Substitutions in a minibinder against FapR

The site on FapR, a transcription factor from Bacillota, poses a problem of mixed chemistry. Its β-strands present hydrophobic side chains right beside lysines and arginines, so a binder has to cover a greasy surface while accommodating positive charges. All structures and outcomes here come from computation, with none measured by experiment.

Target sequence, possibly a single domain of the protein: MTRESVNKIKRQRNLTRLLESDPFLTDEDLAHILKVSVQTIRLDRMELKIPELKERLKNVARGAGLQLRTLSGEELVGELVDLDVGKSGMSILTVTPAMTLSKTRIVRGHHLFAQANSLAVAVIDAEAALTGIARVNFKRPVYRGEKVLAKAVIKIKKGNKYMVKVTSYVKDEVVFLGRFLIFAVPGEVIPR

Starting binder, a helical protein of 83 residues: SKFDELFQEILNMMLNMLKGDGEQAKFHRKSFQDLADEEDDDDLRAILAFMIEDDSRYGLSKEEKDEVIDKVIKEVKEFLKNN

In silico complex, binder last:
């Protein structure tokens, strides 16, 4: 076994461990961590049969969608990328031209709110849920073409009341924060 | 004062959810009545603390925010007793 072959085996093992702990690492992230070129990472992924990030996100979204209780996958705004029902979830929204103000290319704020609120509902471990209160902060403008990663965490559960914090990021910058008081409702639709 | 501004904002936020004769308001009052009936206020305090955790607009200390929370709890419990 050559020195180059041993080094490759070690790198590919480390690559697998990194992606097991954080499946959302980009090829650029992996190249930086493992101190190789992005091309080397791509070749390693091909040999290990690890799909590119877009496909990895689709595979996670498919599995997470099967866990949804409070809403259908079509009712979620954005793409669901992780879900631990009763605890947390993540979604990604790619800002399209249709979502922006035409002159400024800034996303209309209701899209960020809809992503966050639908995700906060999605993490609830109940057959139905109602948002009672939302307190939100828009931290900076978000522009066309940016990808918004929303992370929802149930911070407090008291009876049928869930306090859900949603933090939304572009890259590593917080762009939106929402705090939601959500009420779990019995499996029947709320009486008229 | 800044204390009074935060107090009124948070109290109004709570009461707007709880007031009214509609079925949703009745549902919210019932849901909070269980917390108000507990021997201590720890759960109500946790909910309110959660709602204002990152609020820095008024420049209030944690201790001042805790006083706002205590005051809101008192008013919400009084409201639920009478409604």
């Amino acid at each position: 076994m050559t020195r180059e072959s041993v080094n490759k085996i070690k790198r590919q093992r480390n690559l697998t461990r990194l992606l097991e702990s954080d499946p959302f690492l980009t090829d650029e992230d992996l190249a930086h961590i493992l101190k190789v070129s992005v091309q080397t990472i791509r070749l390693d992924r091909m040999e290990l049969k690890i799909p590119e990030l877009k496909e990895r996100l689709k595979n996670v979204a498919r599995g997470a969608g099967l866990q949804l209780r409070t809403l259908s996958g079509e009712e979620l705004v954005g793409e669901l990328v992780d879900l631990d029902v009763g605890k947390s979830g993540m979604s990604i929204l790619t800002v399209t031209p249709a979502m922006t103000l035409s002159k400024t290319r800034i996303v209309r704020g209701h899209h960020l709110f809809a992503q966050a609120n639908s995700l906060a509902v999605a993490v609830i471990d109940a057959e139905a849920a109602l948002t009672g209160i939302a307190r939100v902060n828009f931290k900076r403008p978000v522009y066309r073409g940016e990808k918004v990663l929303a992370k929802a965490v149930i911070k407090i559960k008291k009876g049928n009341k869930y306090m859900v914090k949603v933090t939304s990021y572009v890259k590593d910058e917080v762009v939106f924060l929402g705090r939601f008081l959500i009420f779990a409702v019995p499996g029947e639709v709320i009486p008229r | 004062s800044k204390f009074d501004e935060l107090f009124q904002e948070i109290l109004n936020m709570m009461l707007n959810m709880l007031k009214g004769d509609g079925e949703q308001a009745k549902f919210h009052r019932k849901s909070f009545q269980d917390l108000a009936d507990e021997e201590d206020d720890d759960d109500l305090r946790a909910i309110l603390a959660f709602m204002i955790e990152d609020d820095s607009r008024y420049g209030l200390s944690k201790e001042e925010k805790d006083e706002v929370i205590d005051k809101v709890i008192k008013e919400v419990k009084e409201f639920l007793k009478n409604n």

Each design is compared with the parent, the best binder so far.

Design 1. When p.Ile47Val and p.Asp55Lys are introduced into the parent, predicted binding declines sharply. In the parent, Ile47 in helix 3 rests against target Met163, and loop residue Asp55 forms a salt bridge with target Arg135. The variant has no reliable bound position. Valine shortens a hydrophobic contact and lysine turns an attraction into a likely repulsion, so either or both could be responsible. Neither is kept.

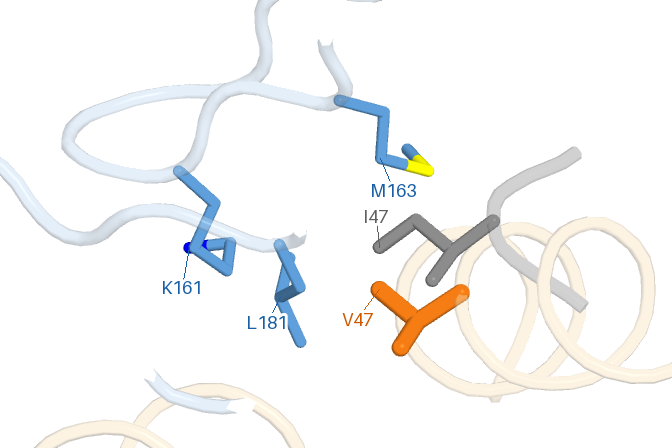
The p.Ile47Val site, with the old side chain in gray, the new one in orange, and target Lys161, Met163 and Leu181 in blue. Here and below, any dashes link polar atoms that lie close in one sampled model; the text counts only contacts that most of the models share.

Design 2. The predicted outcome of p.Lys62Glu is a complex of about the same stability. Position 62 lies in helix 4, and neither lysine nor glutamate makes lasting contact with the target, which probably explains why the charge reversal matters so little. The parent stays.

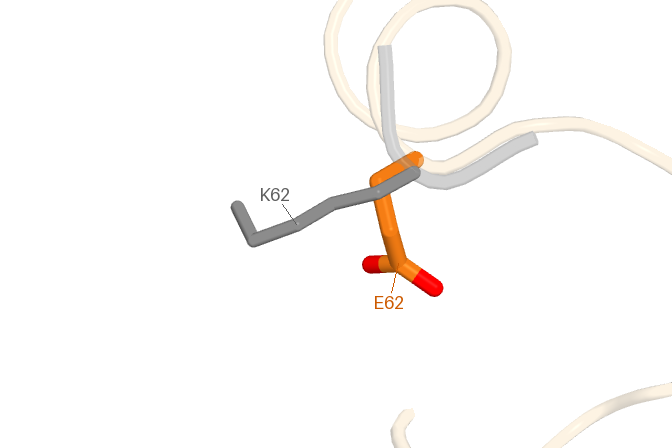
The p.Lys62Glu site, with no target residue near enough to draw.

Design 3. With p.Ala49Ser in place, the binder is expected to bind about as well as before. Although position 49 belongs to helix 3, which lies against the target, neither side chain engages FapR. The added hydroxyl has no evident partner there, and Ala49 is retained.

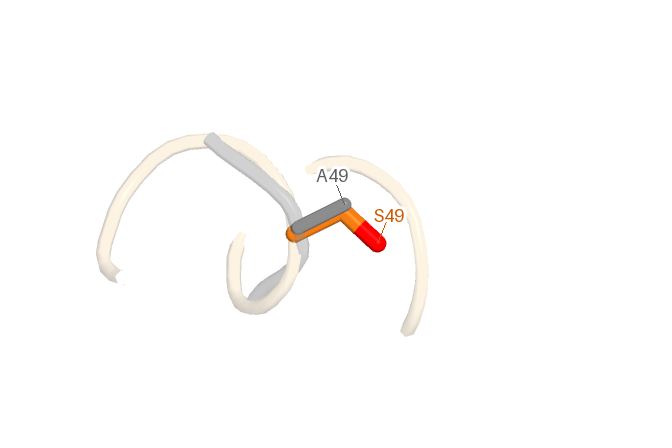
The p.Ala49Ser site, with no target residue within drawing range.

Design 4. When p.Glu53Asp enters the parent, predicted binding holds steady. Glu53, in the loop after helix 3, lies against target Arg179 and forms a salt bridge with it. The shorter aspartate makes a backbone hydrogen bond to that arginine instead, while binder Ile10 gains contact with target Arg135. Either the salt bridge is worth little or the new contacts offset its loss. The parent is unchanged.

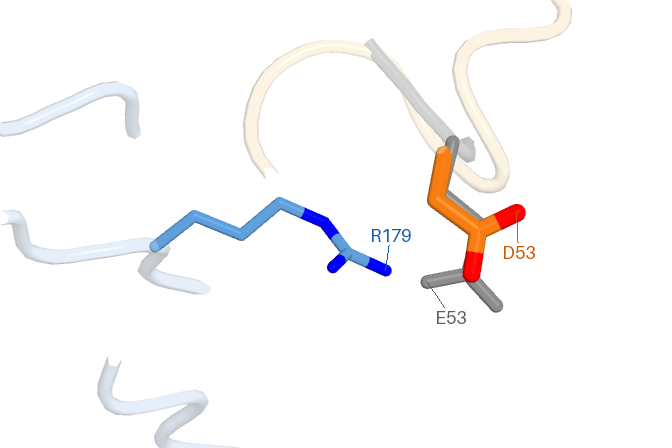
The p.Glu53Asp substitution beside target Arg179.

Design 5. The computed effect of p.Phe32Glu is to destabilize the complex severely. Phe32 in helix 2 packs against target Lys161, Leu181 and Phe183, whereas the glutamate variant cannot be placed on the target with confidence. A carboxylate might pair with the lysine, but it probably makes a poor replacement for a ring covering two hydrophobic side chains. Phe32 stays.

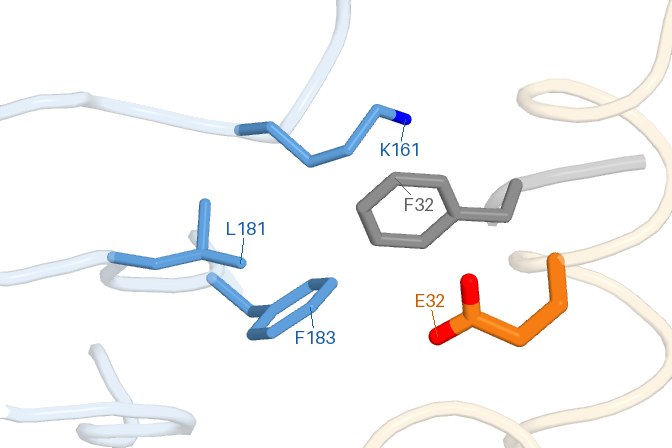
The p.Phe32Glu variant laid onto the parent's pose, with target Lys161, Leu181 and Phe183.

Design 6. Carrying p.Glu53Ser, the binder plausibly binds the same, by prediction. Like aspartate, serine gives up the salt bridge and makes a backbone hydrogen bond to target Arg179. Elsewhere, binder Gln24 settles against target Leu130. Negative charge at position 53 thus appears dispensable, though removing it brings no gain and Glu53 remains.

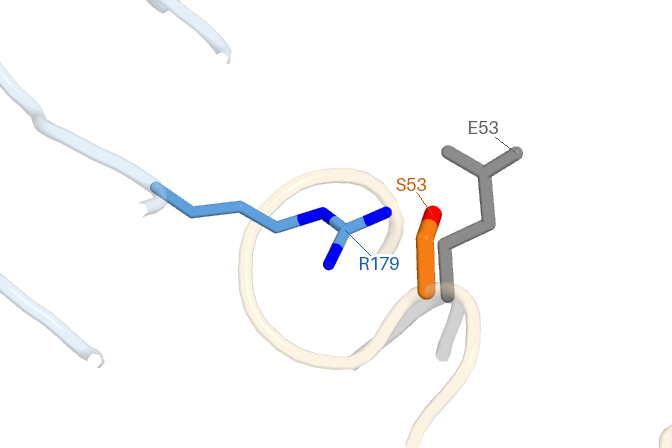
The p.Glu53Ser substitution beside target Arg179.

Design 7. When p.Phe50Asp and p.Asp54Tyr are introduced together, modelled binding falls steeply. Phe50 in helix 3 nestles among target Lys155, Ile156, Met163, Val164, Lys165 and Arg179, with a backbone hydrogen bond to the last. Loop residue Asp54 forms salt bridges with target Lys165 and Arg179 and touches Leu177. No dependable complex emerges for the variant. Losing the ring's broad packing and losing the salt bridges are both plausible causes, and this design cannot separate them. Both substitutions are dropped.

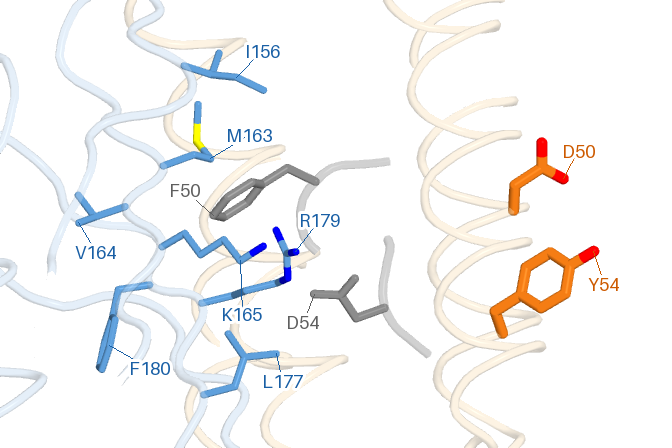
The p.Phe50Asp and p.Asp54Tyr variant laid onto the parent's pose, with nearby target residues including Met163, Lys165, Leu177 and Arg179.

Design 8. The predicted outcome of p.Phe32Asp is a much less stable complex. The ring that covered target Lys161, Leu181 and Phe183 is gone, and again the binder finds no convincing placement. Acids of both lengths fare badly here, which suggests that position 32 needs nonpolar bulk, whether for the interface or for the binder's own fold. The parent stands.

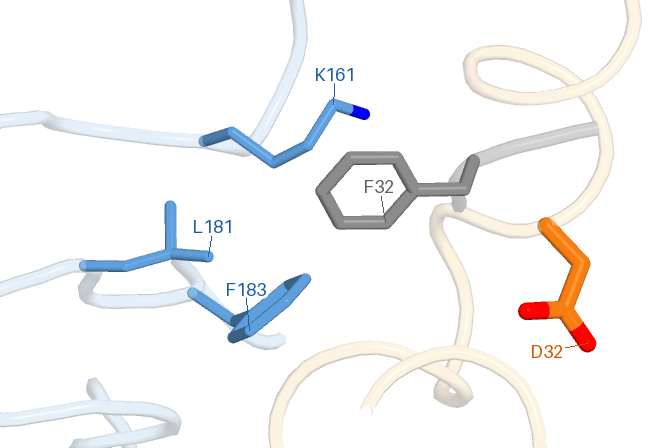
The p.Phe32Asp variant superposed on the parent's pose, near target Lys161, Leu181 and Phe183.

Design 9. With p.Glu39Lys in place, the binder is predicted to bind better. Position 39 in helix 3 has no steady contact with the target before or after, so the contacts do not explain the gain. It sits in a run of acidic binder residues, where a lysine might ease internal repulsion. This design becomes the parent.

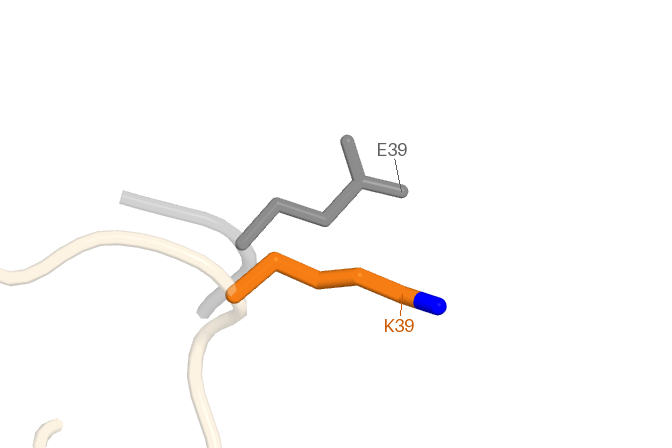
The p.Glu39Lys site, with no target residue close enough to show.

Design 10. When p.Arg57Lys is introduced into the new parent, computed binding stays about level. Loop residue Arg57 lies near the like charge of target Arg135, while the lysine has no persistent target contact. Ending that close approach brings no clear benefit, so the repulsion may be mild. Arg57 is kept.

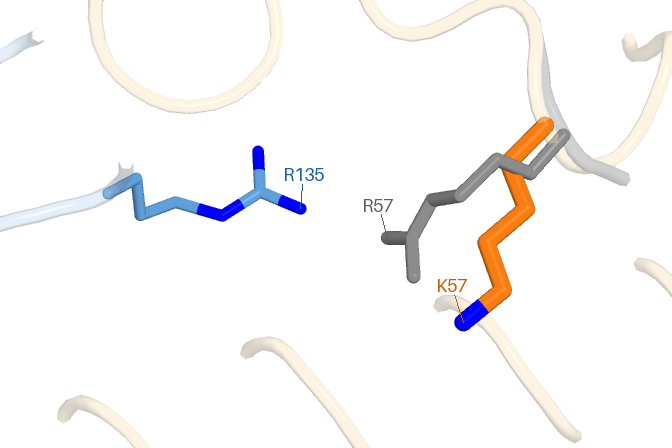
The p.Arg57Lys substitution near target Arg135.

Design 11. Together, p.Gln24Ala and p.Lys62Glu are predicted to stabilize the complex. Gln24 in helix 2 only grazes target Leu130 and Thr131, and the alanine just brushes target Pro191. Position 62 still makes no steady contact. Elsewhere, binder Asp43 moves its salt bridge from target Lys158 to Lys161, against which it also packs, and binder Ile47 reaches target Leu181. Binder Phe32 loses its packing on Leu181, and binder Leu35 loses its packing on Lys161. A small reseating of the binder may underlie the gain. Since p.Lys62Glu alone was neutral in an earlier parent, Ala24 is the likelier contributor, but it is never tested alone. Both are carried forward.

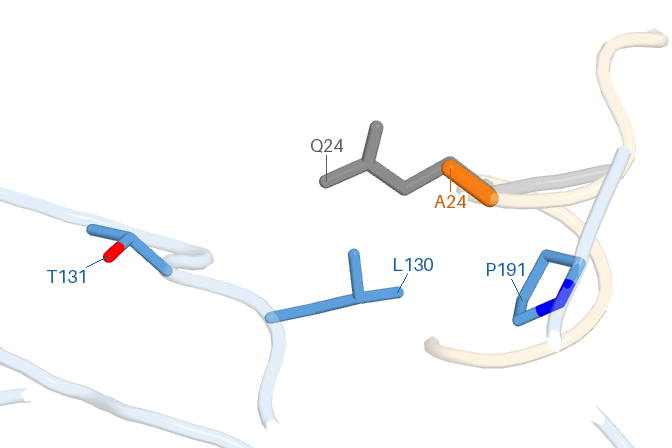
The p.Gln24Ala substitution with target Leu130, Thr131 and Pro191.

Design 12. Bearing p.Asp40Leu, the binder is expected to bind the target better. Neither residue at this helix 3 position holds a contact with FapR, so the interface offers no direct explanation. Leucine favors helices more than aspartate does and removes another charge from the acidic run, which could steady the binder. This design is the new parent.

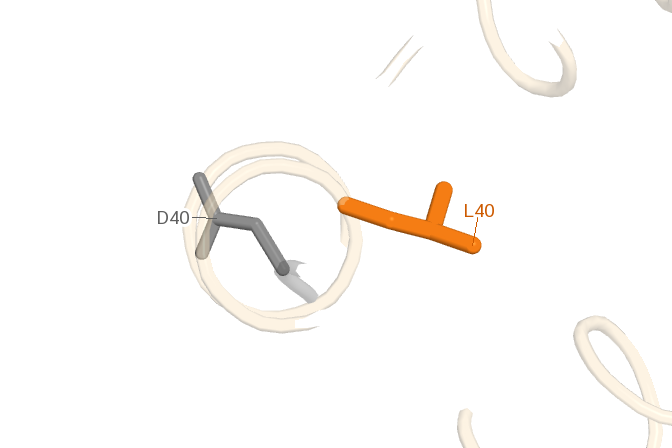
The p.Asp40Leu site, with no target residue near enough to appear.

Design 13. When p.Ile47Trp is introduced, predicted binding drops markedly. Ile47 now packs on target Met163 and Leu181. Tryptophan keeps both and also reaches target Ile133, while binder Ile10 gains contact with target Arg135. However, binder Met51, one helical turn away, loses its packing on target Phe180 and Leu181. The bulky indole probably crowds a snug site and displaces its neighbor, so the extra reach does not mean a better fit. Ile47 stays.

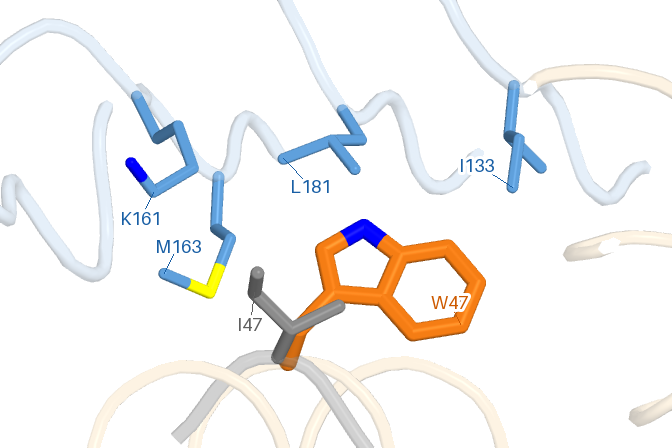
The p.Ile47Trp substitution among target Ile133, Lys161, Met163 and Leu181.

Design 14. In the model, p.Glu53Ala leaves the stability of the complex essentially unchanged. The glutamate's packing and salt bridge with target Arg179 give way to a glancing contact. Aspartate, serine and alanine are all tolerated, so this side chain seems to add little, perhaps because binder Asp54 also pairs with Arg179. The parent is retained.

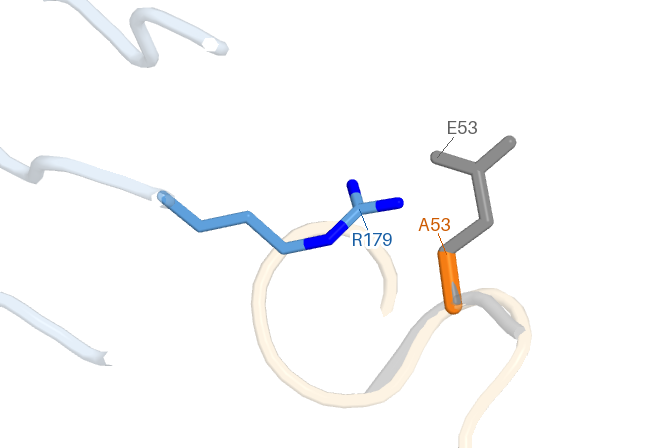
The p.Glu53Ala substitution beside target Arg179.

Design 15. With p.Leu35Pro and p.Phe50Leu in place, the binder is predicted to bind worse. Loop residue Leu35 only skims target Lys161, and proline makes no steady contact. Leu50 keeps the packing on target Lys155 and Met163 and the backbone hydrogen bond to Arg179. It adds Ile156 but no longer packs on Val164, Lys165 or Arg179. Binder Asp42 and Ala46 lose their contacts with target Lys158, and binder Met51 loses target Arg179. Meanwhile, binder Ile10 gains target Arg135, and binder Glu53 gains a salt bridge to target Lys165. Leucine may underfill the ring's site, or proline may distort the loop before helix 3, and the two effects cannot be told apart. Neither substitution is kept.

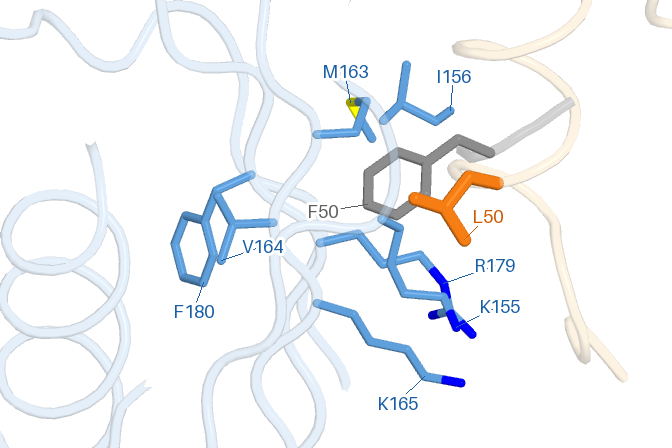
The p.Phe50Leu substitution with nearby target residues including Lys155, Ile156, Met163, Val164, Lys165 and Arg179.

The best binder overall is design 12, which carries p.Gln24Ala, p.Glu39Lys, p.Asp40Leu and p.Lys62Glu. It is predicted to bind far better than the starting binder, and its interface is modelled with confidence.

Final sequence: SKFDELFQEILNMMLNMLKGDGEAAKFHRKSFQDLADEKLDDDLRAILAFMIEDDSRYGLSEEEKDEVIDKVIKEVKEFLKNN

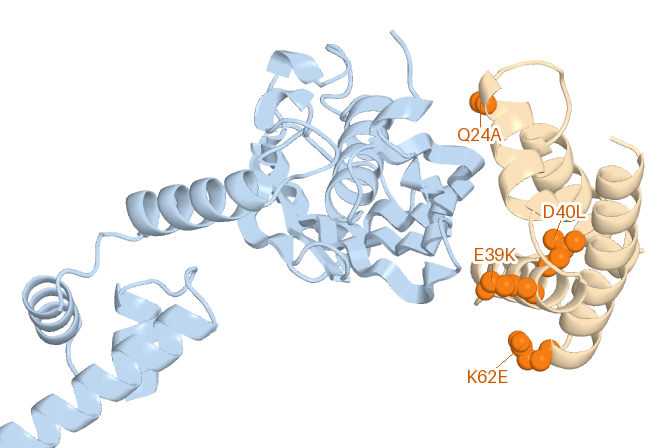
The whole final complex, with the target in pale blue, the binder in pale orange and the side chains that differ from the start as orange spheres.

For this target, the predictions favor a well-fitted hydrophobic center with acidic residues around it. Binder Met13, Met17, Phe27, His28 and Phe32 cover the patch around target Ile133, Leu181 and Phe183, while binder Ile47, Phe50 and Met51 extend the packing toward target Met163 and Arg179. Of these, only position 32, which rejects acids, and position 47, which prefers isoleucine to tryptophan, are tested singly. Phenylalanine looks the safest choice at position 50, although it is changed only alongside other substitutions.

At the rim, binder Glu9 and Asp55 pair with target Arg135, Asp54 with Arg179, Asp42 with Lys158, and Asp43 with Lys161, while binder Ser31 hydrogen-bonds to target Asn160. None of these is tested alone, and the tolerance of position 53 shows that a modelled salt bridge can be dispensable. The predictions favor keeping this arrangement, avoiding acids or excess bulk in the hydrophobic center, and seeking gains at or beyond its edge, as with Lys39, Leu40 and the pairing of Ala24 with Glu62.